Interviewer: The target is a HotDog ACOT-type domain-containing protein from Methylobacterium.

Target sequence: MSQMDLAGGTFVAQRAQGRVVTVSIDAMRFLRPISVGDEVSCYCTLHEEGETSLAVKVEIWVRERSGRNPEKVTEGVLTSVALDDDGKPRSLRGINQS

Starting antibody Fv, each chain numbered sequentially: VH: EVQLVESGGGLVQPGGSLRLSCAASGFTDIYGTDHWVRQAPGKGLEWVGLIYPLVGDPIYDPKFQDRATISADNSKNTAYLQMNSLRAEDTAVYYCARQLSFGNHYWGQGTLVTVSS VL: DIQMTQSPSSLSASVGDRVTITCRASRDIDGFLNWYQQKPGKAPKVLIYYADVLYEGVPSRFSGSGSGTDYTLTISSLQPEDFATYYCLQHYKHPRTFGQGTKVEIK

Predicted complex (target, then binder):
């Protein structure tokens, strides 16, 4: 869970170009456990961008030491809200959009 | 142990306003979403909107956005739904629901609002 | 807005029957779908979230399946306490939208 929050937070902070806070972790599916020694990859994709919020789908994939076929082991959605300097929700419009 | 209690329902005249409260107790998780859902008598469920109480950031179904305000007061662990310009069609049981991480959902028992002259 | 269409609108079945309720979304919702049960005069209760994840304490006779636009709630052996109205909800995009409900009546 902390790896998902860290990966999602990094993705969202770069997209929002500023302070964000995670407000929701949702739609979680645990497919199989991660073993010690597995190679872990985190994939983030933008799920939904609202006026002040970004929802990011995070997938955790594992490749065992055999190295042939990575498997998805966890997925979920992290929602973050962009904040201004006063800690209030701020608009995402006009920052990374042309 | 964990509990949501709606209040503020009752009889309201057309054109009037309502302010509903959703008092939460027993919750310790700061990640969560408070939803307002209503149900007219004999009808299905209708999503009104939500708020992220951590930051006070609401999202609305567009059909309510110009006359609804959802807010939260974290010092009282309470979320609010304010609706103005009420009509007979707004007669419903109003529920609050808290969605926590990992799909956990809690619902209040609902509060009835009747809009009638 | 994403439209959710449930089928059937109502059904009657006997105790022990297998009951299937379907929900069709107007676009791909990638499994972001919950199922709720509501008994008369009561608040809804979640049965299944994220299409097929059974909520804690829900009997194993309930199951969810589906992908894309088509989702199914199955009750493998209907019990008397399963008399209720069932709703799907998409949470893929805001606004969240419910299906119109399916009323299950026990013969």
């Amino acid at each position: 869970m902390s790896q998902m929050d860290l990966a999602g937070g990094t993705f969202v902070a770069q997209r929002a170009q500023g302070r964000v806070v995670t407000v929701s972790i949702d739609a979680m599916r645990f497919l199989r456990p991660i073993s010690v020694g597995d190679e872990v990859s985190c994939y983030c994709t933008l799920h939904e961008e609202g006026e002040t919020s970004l929802a990011v789908k995070v997938e955790i994939w594992v490749r065992e030491r055999s190295g042939r076929n990575p498997e998805k082991v966890t997925e979920g959605v992290l929602t973050s809200v962009a904040l201004d300097d006063d800690g209030k929700p701020r608009s995402l419009r006009g920052i990374n959009q042309s | 142990e964990v509990q949501l209690v709606e209040s503020g329902g009752g009889l309201v005249q057309p054109g009037g306003s309502l302010r509903l409260s959703c008092a939460a107790s027993g919750f310790t998780d700061i990640y969560g979403t408070d939803h307002w859902v209503r149900q007219a008598p004999g009808k299905g469920l209708e999503w009104v909107g939500l708020i992220y109480p951590l930051v006070g950031d609401p999202i609305y179904d567009p059909k309510f956005q110009d006359r609804a305000t959802i807010s939260a007061d974290n010092s009282k662990n309470t979320a609010y739904l304010q609706m103005n310009s009420l009509r007979a069609e707004d007669t419903a049981v109003y529920y609050c629901a808290r969605q926590l991480s990992f799909g956990n959902h809690y619902w209040g028992q609902g509060t009835l609002v009747t809009v009638s002259s | 807005d994403i439209q959710m269409t449930q089928s059937p609108s109502s059904l009657s079945a006997s105790v022990g029957d297998r009951v299937t309720i379907t929900c069709r979304a107007s676009r791909d919702i990638d499994g972001f779908l919950n199922w709720y049960q509501q008994k008369p005069g009561k608040a809804p209760k979640v049965l299944i979230y994220y299409a097929d994840v059974l909520y804690e304490g829900v009997p194993s006779r309930f199951s969810g399946s589906g992908s894309g636009t088509d989702y199914t709630l199955t009750i493998s052996s209907l019990q008397p306490e399963d008399f209720a109205t069932y709703y799907c909800l998409q949470h893929y995009k805001h606004p969240r939208t419910f299906g119109q409900g399916t009323k299950v009546e026990i013969k």

Designer: All structures and outcomes here are model predictions, untested by experiment.

Interviewer: With H: and L: marking the antibody's heavy and light chains, and target residues unprefixed, does L:Y50K favour or disfavour binding?

Designer: Neither, as predicted. In CDR-L2, the tyrosine lies against A27, R29 and E75 and hydrogen-bonds to the last two. Lysine still touches A27 and R29 but trades those bonds for a salt bridge with E75, apparently an even exchange. The start remains the working design.

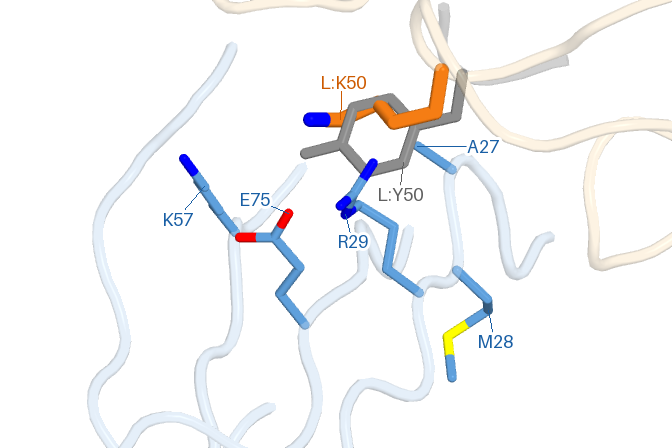
L:Y50K beside A27, R29 and E75, with the old side chain gray, the new one orange and target residues blue. Here and below, any dashes link polar atoms that lie close in one sampled model; the text follows the consensus of the predictions, so the two can differ.

Interviewer: Should I expect H:V55W with H:S101T to boost binding?

Designer: No, expect a steep decline. H:V55 in CDR-H2 rests against V23 and V81, while H:S101 in CDR-H3 hydrogen-bonds to the I25 backbone. The variant has no reliable placement on the target. Tryptophan may be too bulky between the valines, but either mutation could be responsible.

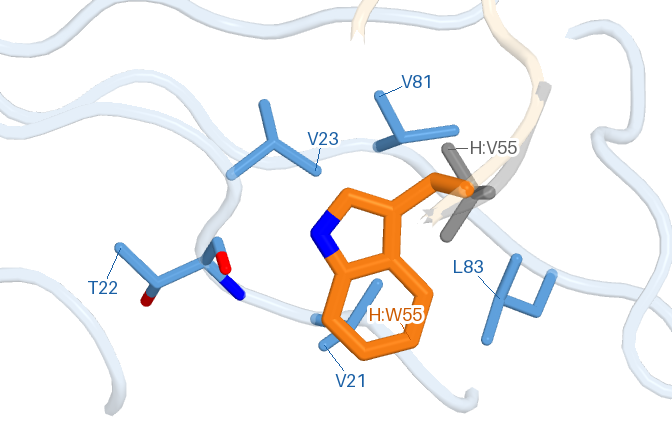
H:V55W near V23 and V81, with the variant laid onto the earlier pose.

Interviewer: Is a variant with H:Y52N and L:F32L worth pursuing?

Designer: No, it is predicted to bind far worse. H:Y52 covers V23 and T79, and L:F32 in CDR-L1 meets A27, H47 and V77. Both rings go at once and the docking becomes uncertain, so this variant alone cannot tell us which matters.

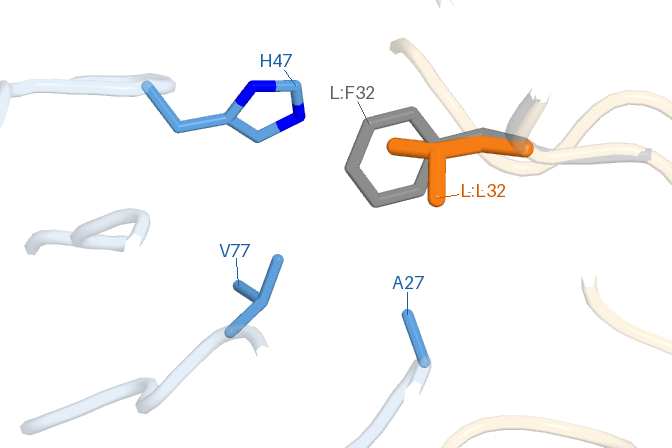
L:F32L near A27, H47 and V77, with the variant laid onto the earlier pose.

Interviewer: Would H:Y31A with H:Y52G outcompete the working design?

Designer: No, it would plausibly lose by a wide margin. H:Y31 in CDR-H1 lies along T22, V23 and I25, and H:Y52 shares V23. Alanine and glycine offer little to cover that strand, which may explain why no convincing complex emerges.

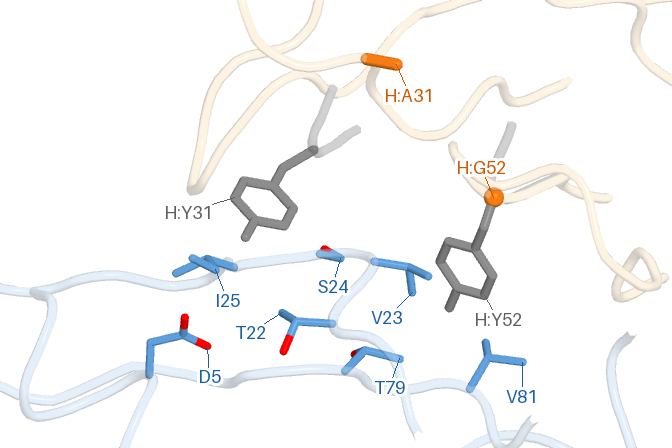
H:Y31A and H:Y52G near T22, V23, I25 and T79, with the variant laid onto the earlier pose.

Interviewer: Consider H:S101K. Does it raise, lower or preserve binding?

Designer: It preserves predicted binding. Serine's hydrogen bond to the I25 backbone gives way to lysine leaning against I25. The bond seems replaceable, but with nothing gained, we keep serine.

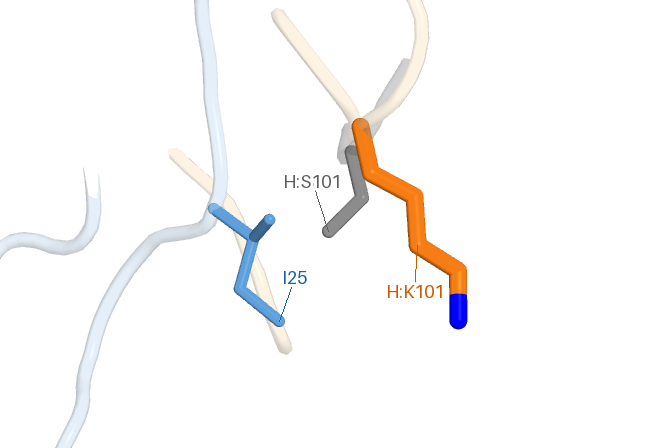
H:S101K next to I25.

Interviewer: What would you expect from H:Y52D together with H:G103T?

Designer: Much weaker binding, likely. Aspartate puts a short, charged group where the ring covered V23 and T79. H:G103 has no steady target contact, though replacing a glycine can distort a loop. No dependable pose comes out, so both explanations are conjecture.

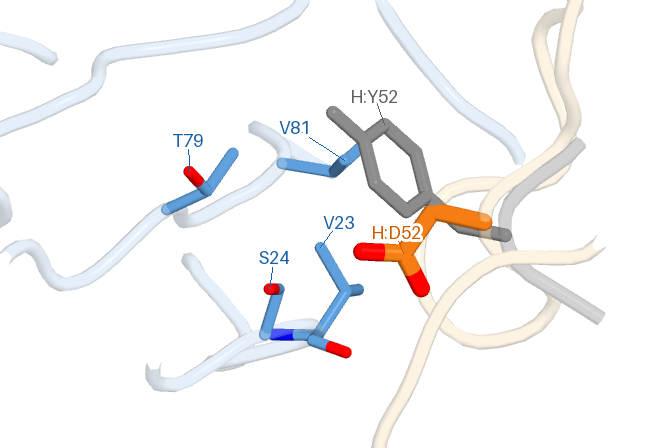
H:Y52D near V23, T79 and V81, with the variant laid onto the earlier pose.

Interviewer: Comment on whether L:F32L alone favours or disfavours binding.

Designer: It favours binding in the model and enters the working design. Leucine keeps V77 while giving up A27 and H47. Elsewhere, H:T33 gains a hydrogen bond to S24, H:Q99 shifts its bond to the backbone of D26, and L:Y50 loses its backbone bond to R29. Perhaps the smaller side chain lets the antibody settle differently. The result also points to H:Y52N as the trouble in the earlier pair.

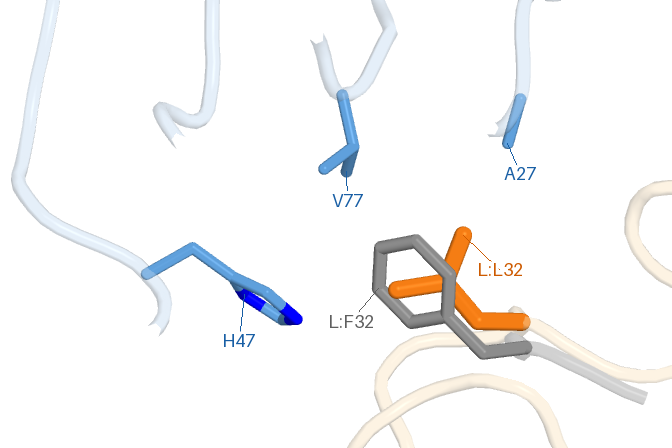
L:F32L beside A27, H47 and V77.

Interviewer: Should I expect a boost from H:Y31S with L:V53W?

Designer: No, expect a decline. Serine loses the tyrosine's hold on V23 and I25. Tryptophan keeps valine's contact with R29 and reaches F30, and L:R96 forms a salt bridge with D26. I suspect the missing ring outweighs those additions, although the mutations are not separated.

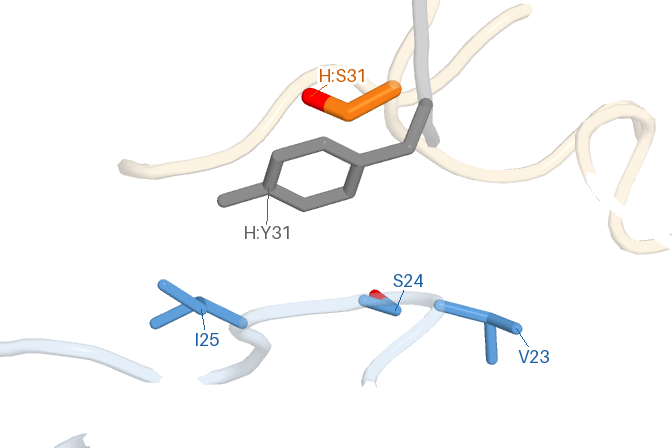
H:Y31S beside V23, S24 and I25.

Interviewer: Is the variant with H:Y31F and L:H94K worth pursuing?

Designer: Yes, it is predicted to bind better, and both mutations carry forward. Phenylalanine spans T22 through I25, where tyrosine was touching V23 and I25, so the hydroxyl seems unnecessary. In CDR-L3, lysine retains histidine's backbone hydrogen bond to E48 and adds a salt bridge with it. Wider coverage, charge pairing or both could explain the gain.

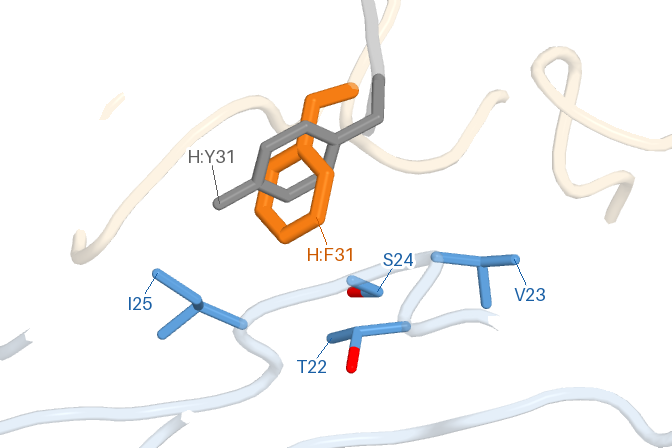
H:Y31F along T22, V23, S24 and I25.

Interviewer: Would H:L100F outcompete the working design?

Designer: Plausibly not; they look evenly matched. Leucine only grazes I25, and phenylalanine finds no lasting contact. Extra hydrophobic surface offers little when it does not meet the target, and leucine stays.

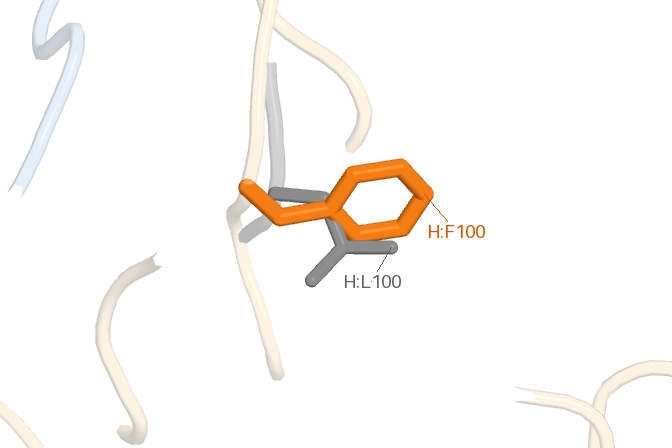
H:L100F, with no target residue close enough to be drawn.

Interviewer: Take H:D57V with H:S101G. Do they raise, lower or preserve binding?

Designer: They preserve it in the prediction, so neither is adopted. Valine keeps aspartate's contact with P89 but loses V81 and the hydrogen bond to T52. Glycine just brushes I25, as serine does by now, while H:F102 gains contact there. The T52 bond appears dispensable, at least in this combination.

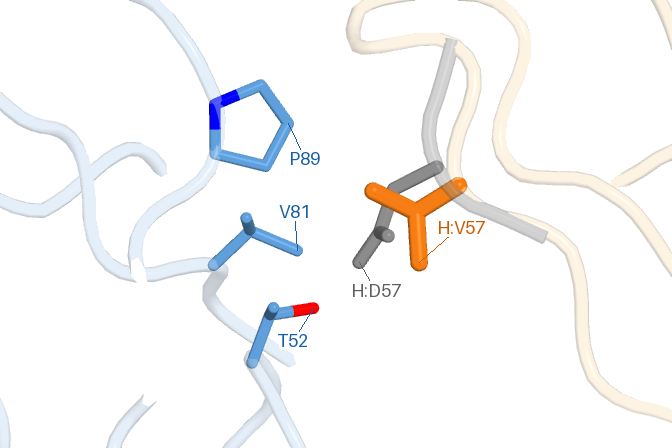
H:D57V near T52, V81 and P89.

Interviewer: What would you expect if H:G32L and H:Y52S were applied?

Designer: Probably far weaker binding. H:G32 makes a backbone-to-backbone hydrogen bond with V23; leucine loses it and hardly reaches that residue. H:Y52 now covers V23, S24, T79 and V81, of which serine retains only V23. The pose shifts, and H:T33 and H:L54 let go of S24 and V23, respectively. Crowding at the glycine site and loss of the ring could each loosen this grip.

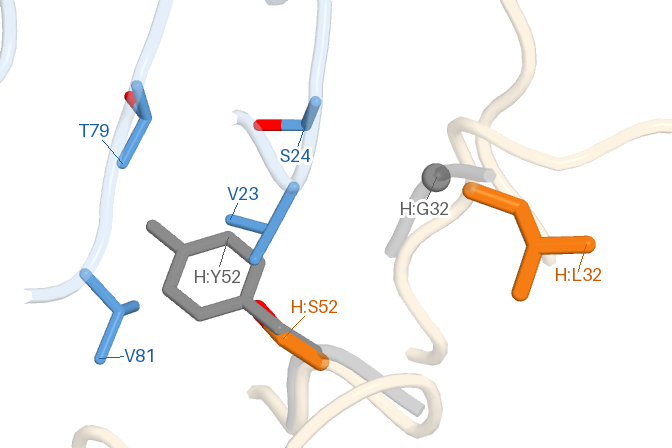
H:G32L and H:Y52S near V23, S24, T79 and V81.

Interviewer: Do H:D34L and L:K93R together favour or disfavour binding?

Designer: They favour predicted binding, and both join the working design. Arginine touches E48 as lysine did, and its guanidinium group offers more hydrogen-bond donors; the residue now bonds to the H47 backbone. H:F102 gains A27, while H:T33 loses its bond to S24. Neither H:D34 nor its replacement steadily touches the target, but an indirect effect is possible, so arginine cannot take sole credit.

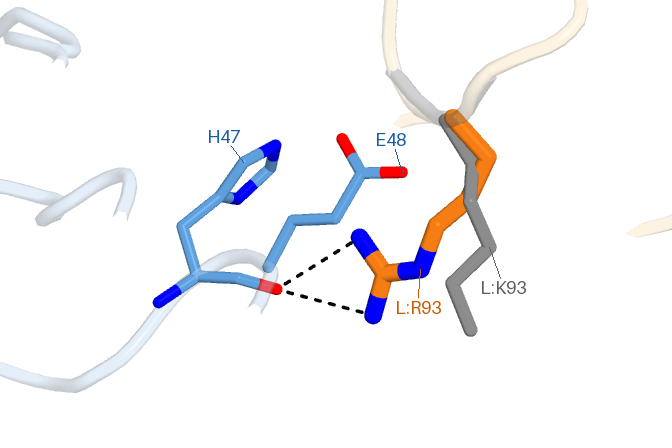
L:K93R beside H47 and E48.

Interviewer: Is H:Q99N likely to boost binding?

Designer: No, expect no change. The shorter amide loses glutamine's hydrogen bond to the D26 backbone, and H:F102 slips off F30. The contacts do not explain why this costs so little. Glutamine stays.

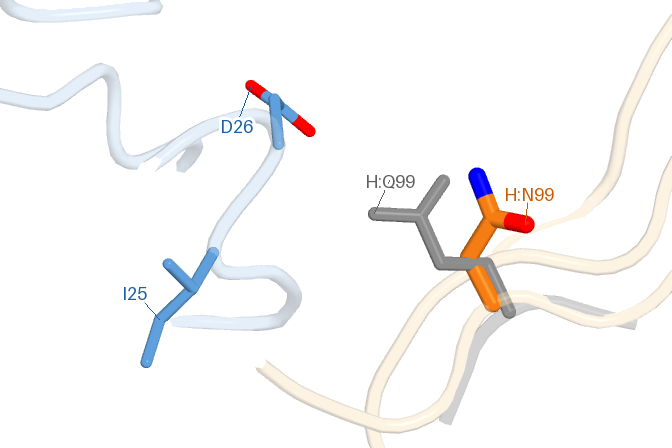
H:Q99N near I25 and D26.

Interviewer: Is H:I30N with L:G31L worth pursuing?

Designer: Not for binding, which is predicted to be about the same. Neither H:I30 nor asparagine engages the target. Leucine skims R29 and E75, which glycine did not reach, and H:F102 swaps A27 for M1. A glancing nonpolar contact with charged residues probably adds little.

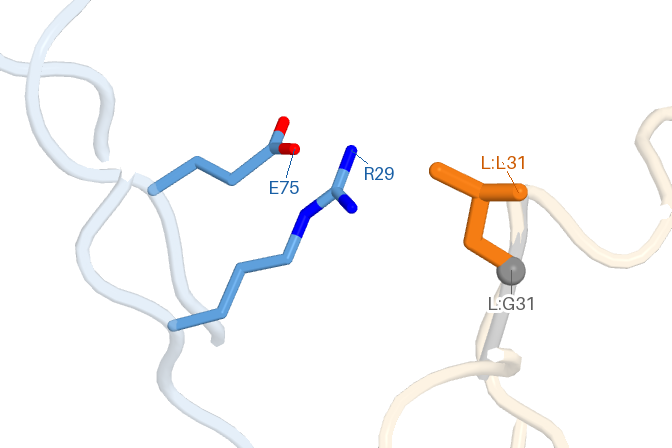
L:G31L near R29 and E75.

Interviewer: Would L:Y49R with L:Y92A outcompete the working design?

Designer: No, it would plausibly lose heavily. L:Y49, a framework residue, only brushes M28, whereas arginine forms a salt bridge with D26 and a hydrogen bond to the A27 backbone. But alanine gives up L:Y92's close contact and backbone hydrogen bond with H47. H:Y52 also loses S24, and H:Q99 its bond to D26. Removing the ring may be costly, or arginine may disturb the fit; a new salt bridge guarantees nothing.

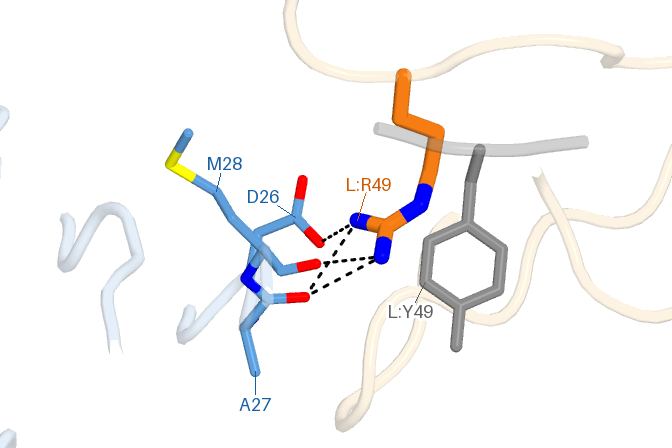
L:Y49R near D26, A27 and M28.

Interviewer: Consider L:H91L. Does it raise, lower or preserve binding?

Designer: It preserves it, as modelled. Histidine and leucine both sit at the fringe of D26 and A27. H:S101 gains I25 and H:F102 trades A27 for M1, apparently without net benefit, so histidine stays.

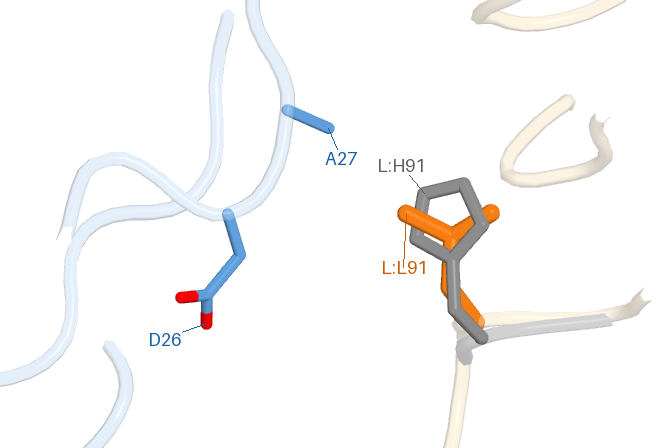
L:H91L near D26 and A27.

Interviewer: Which design is best overall?

Designer: The one carrying H:Y31F, H:D34L, L:F32L, L:K93R and L:H94K. It is predicted to bind far better than the start, with a confidently modelled interface.

Its sequence is: VH: EVQLVESGGGLVQPGGSLRLSCAASGFTDIFGTLHWVRQAPGKGLEWVGLIYPLVGDPIYDPKFQDRATISADNSKNTAYLQMNSLRAEDTAVYYCARQLSFGNHYWGQGTLVTVSS VL: DIQMTQSPSSLSASVGDRVTITCRASRDIDGLLNWYQQKPGKAPKVLIYYADVLYEGVPSRFSGSGSGTDYTLTISSLQPEDFATYYCLQHYRKPRTFGQGTKVEIK

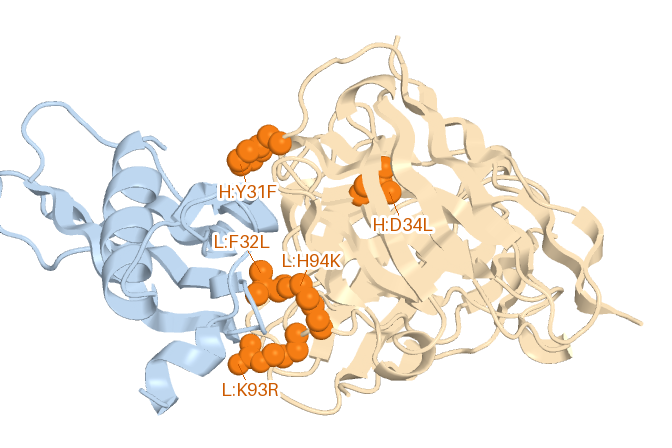
The whole final complex, with the target pale blue, the binder pale orange and side chains that differ from the start as orange spheres.

Interviewer: What does this target want from a binder?

Designer: The predictions favour hydrophobic cover around V23 and its neighbouring strand: aromatic rings at H:F31 and H:Y52, smaller aliphatic side chains at H:L54 and H:V55, and H:G32 bonding backbone to backbone. H:F102 and L:Y50 cover the stretch from A27 to F30, and leucine suits V77 better than phenylalanine at L:32.

Around H47 and E48, the favoured design combines the L:Y92 ring with positive side chains at L:R93 and L:K94. Its acidic L:D30 and L:D52 pair with K57 and R29, though neither is varied.

The predictions argue against small replacements for H:F31, H:Y52 or L:Y92, and against bulk at H:G32 or H:V55, with the caution that all this evidence comes from paired mutations. The substitutions tried at H:Q99, H:L100, H:S101, L:Y50 and L:H91 offer no predicted gain on their own.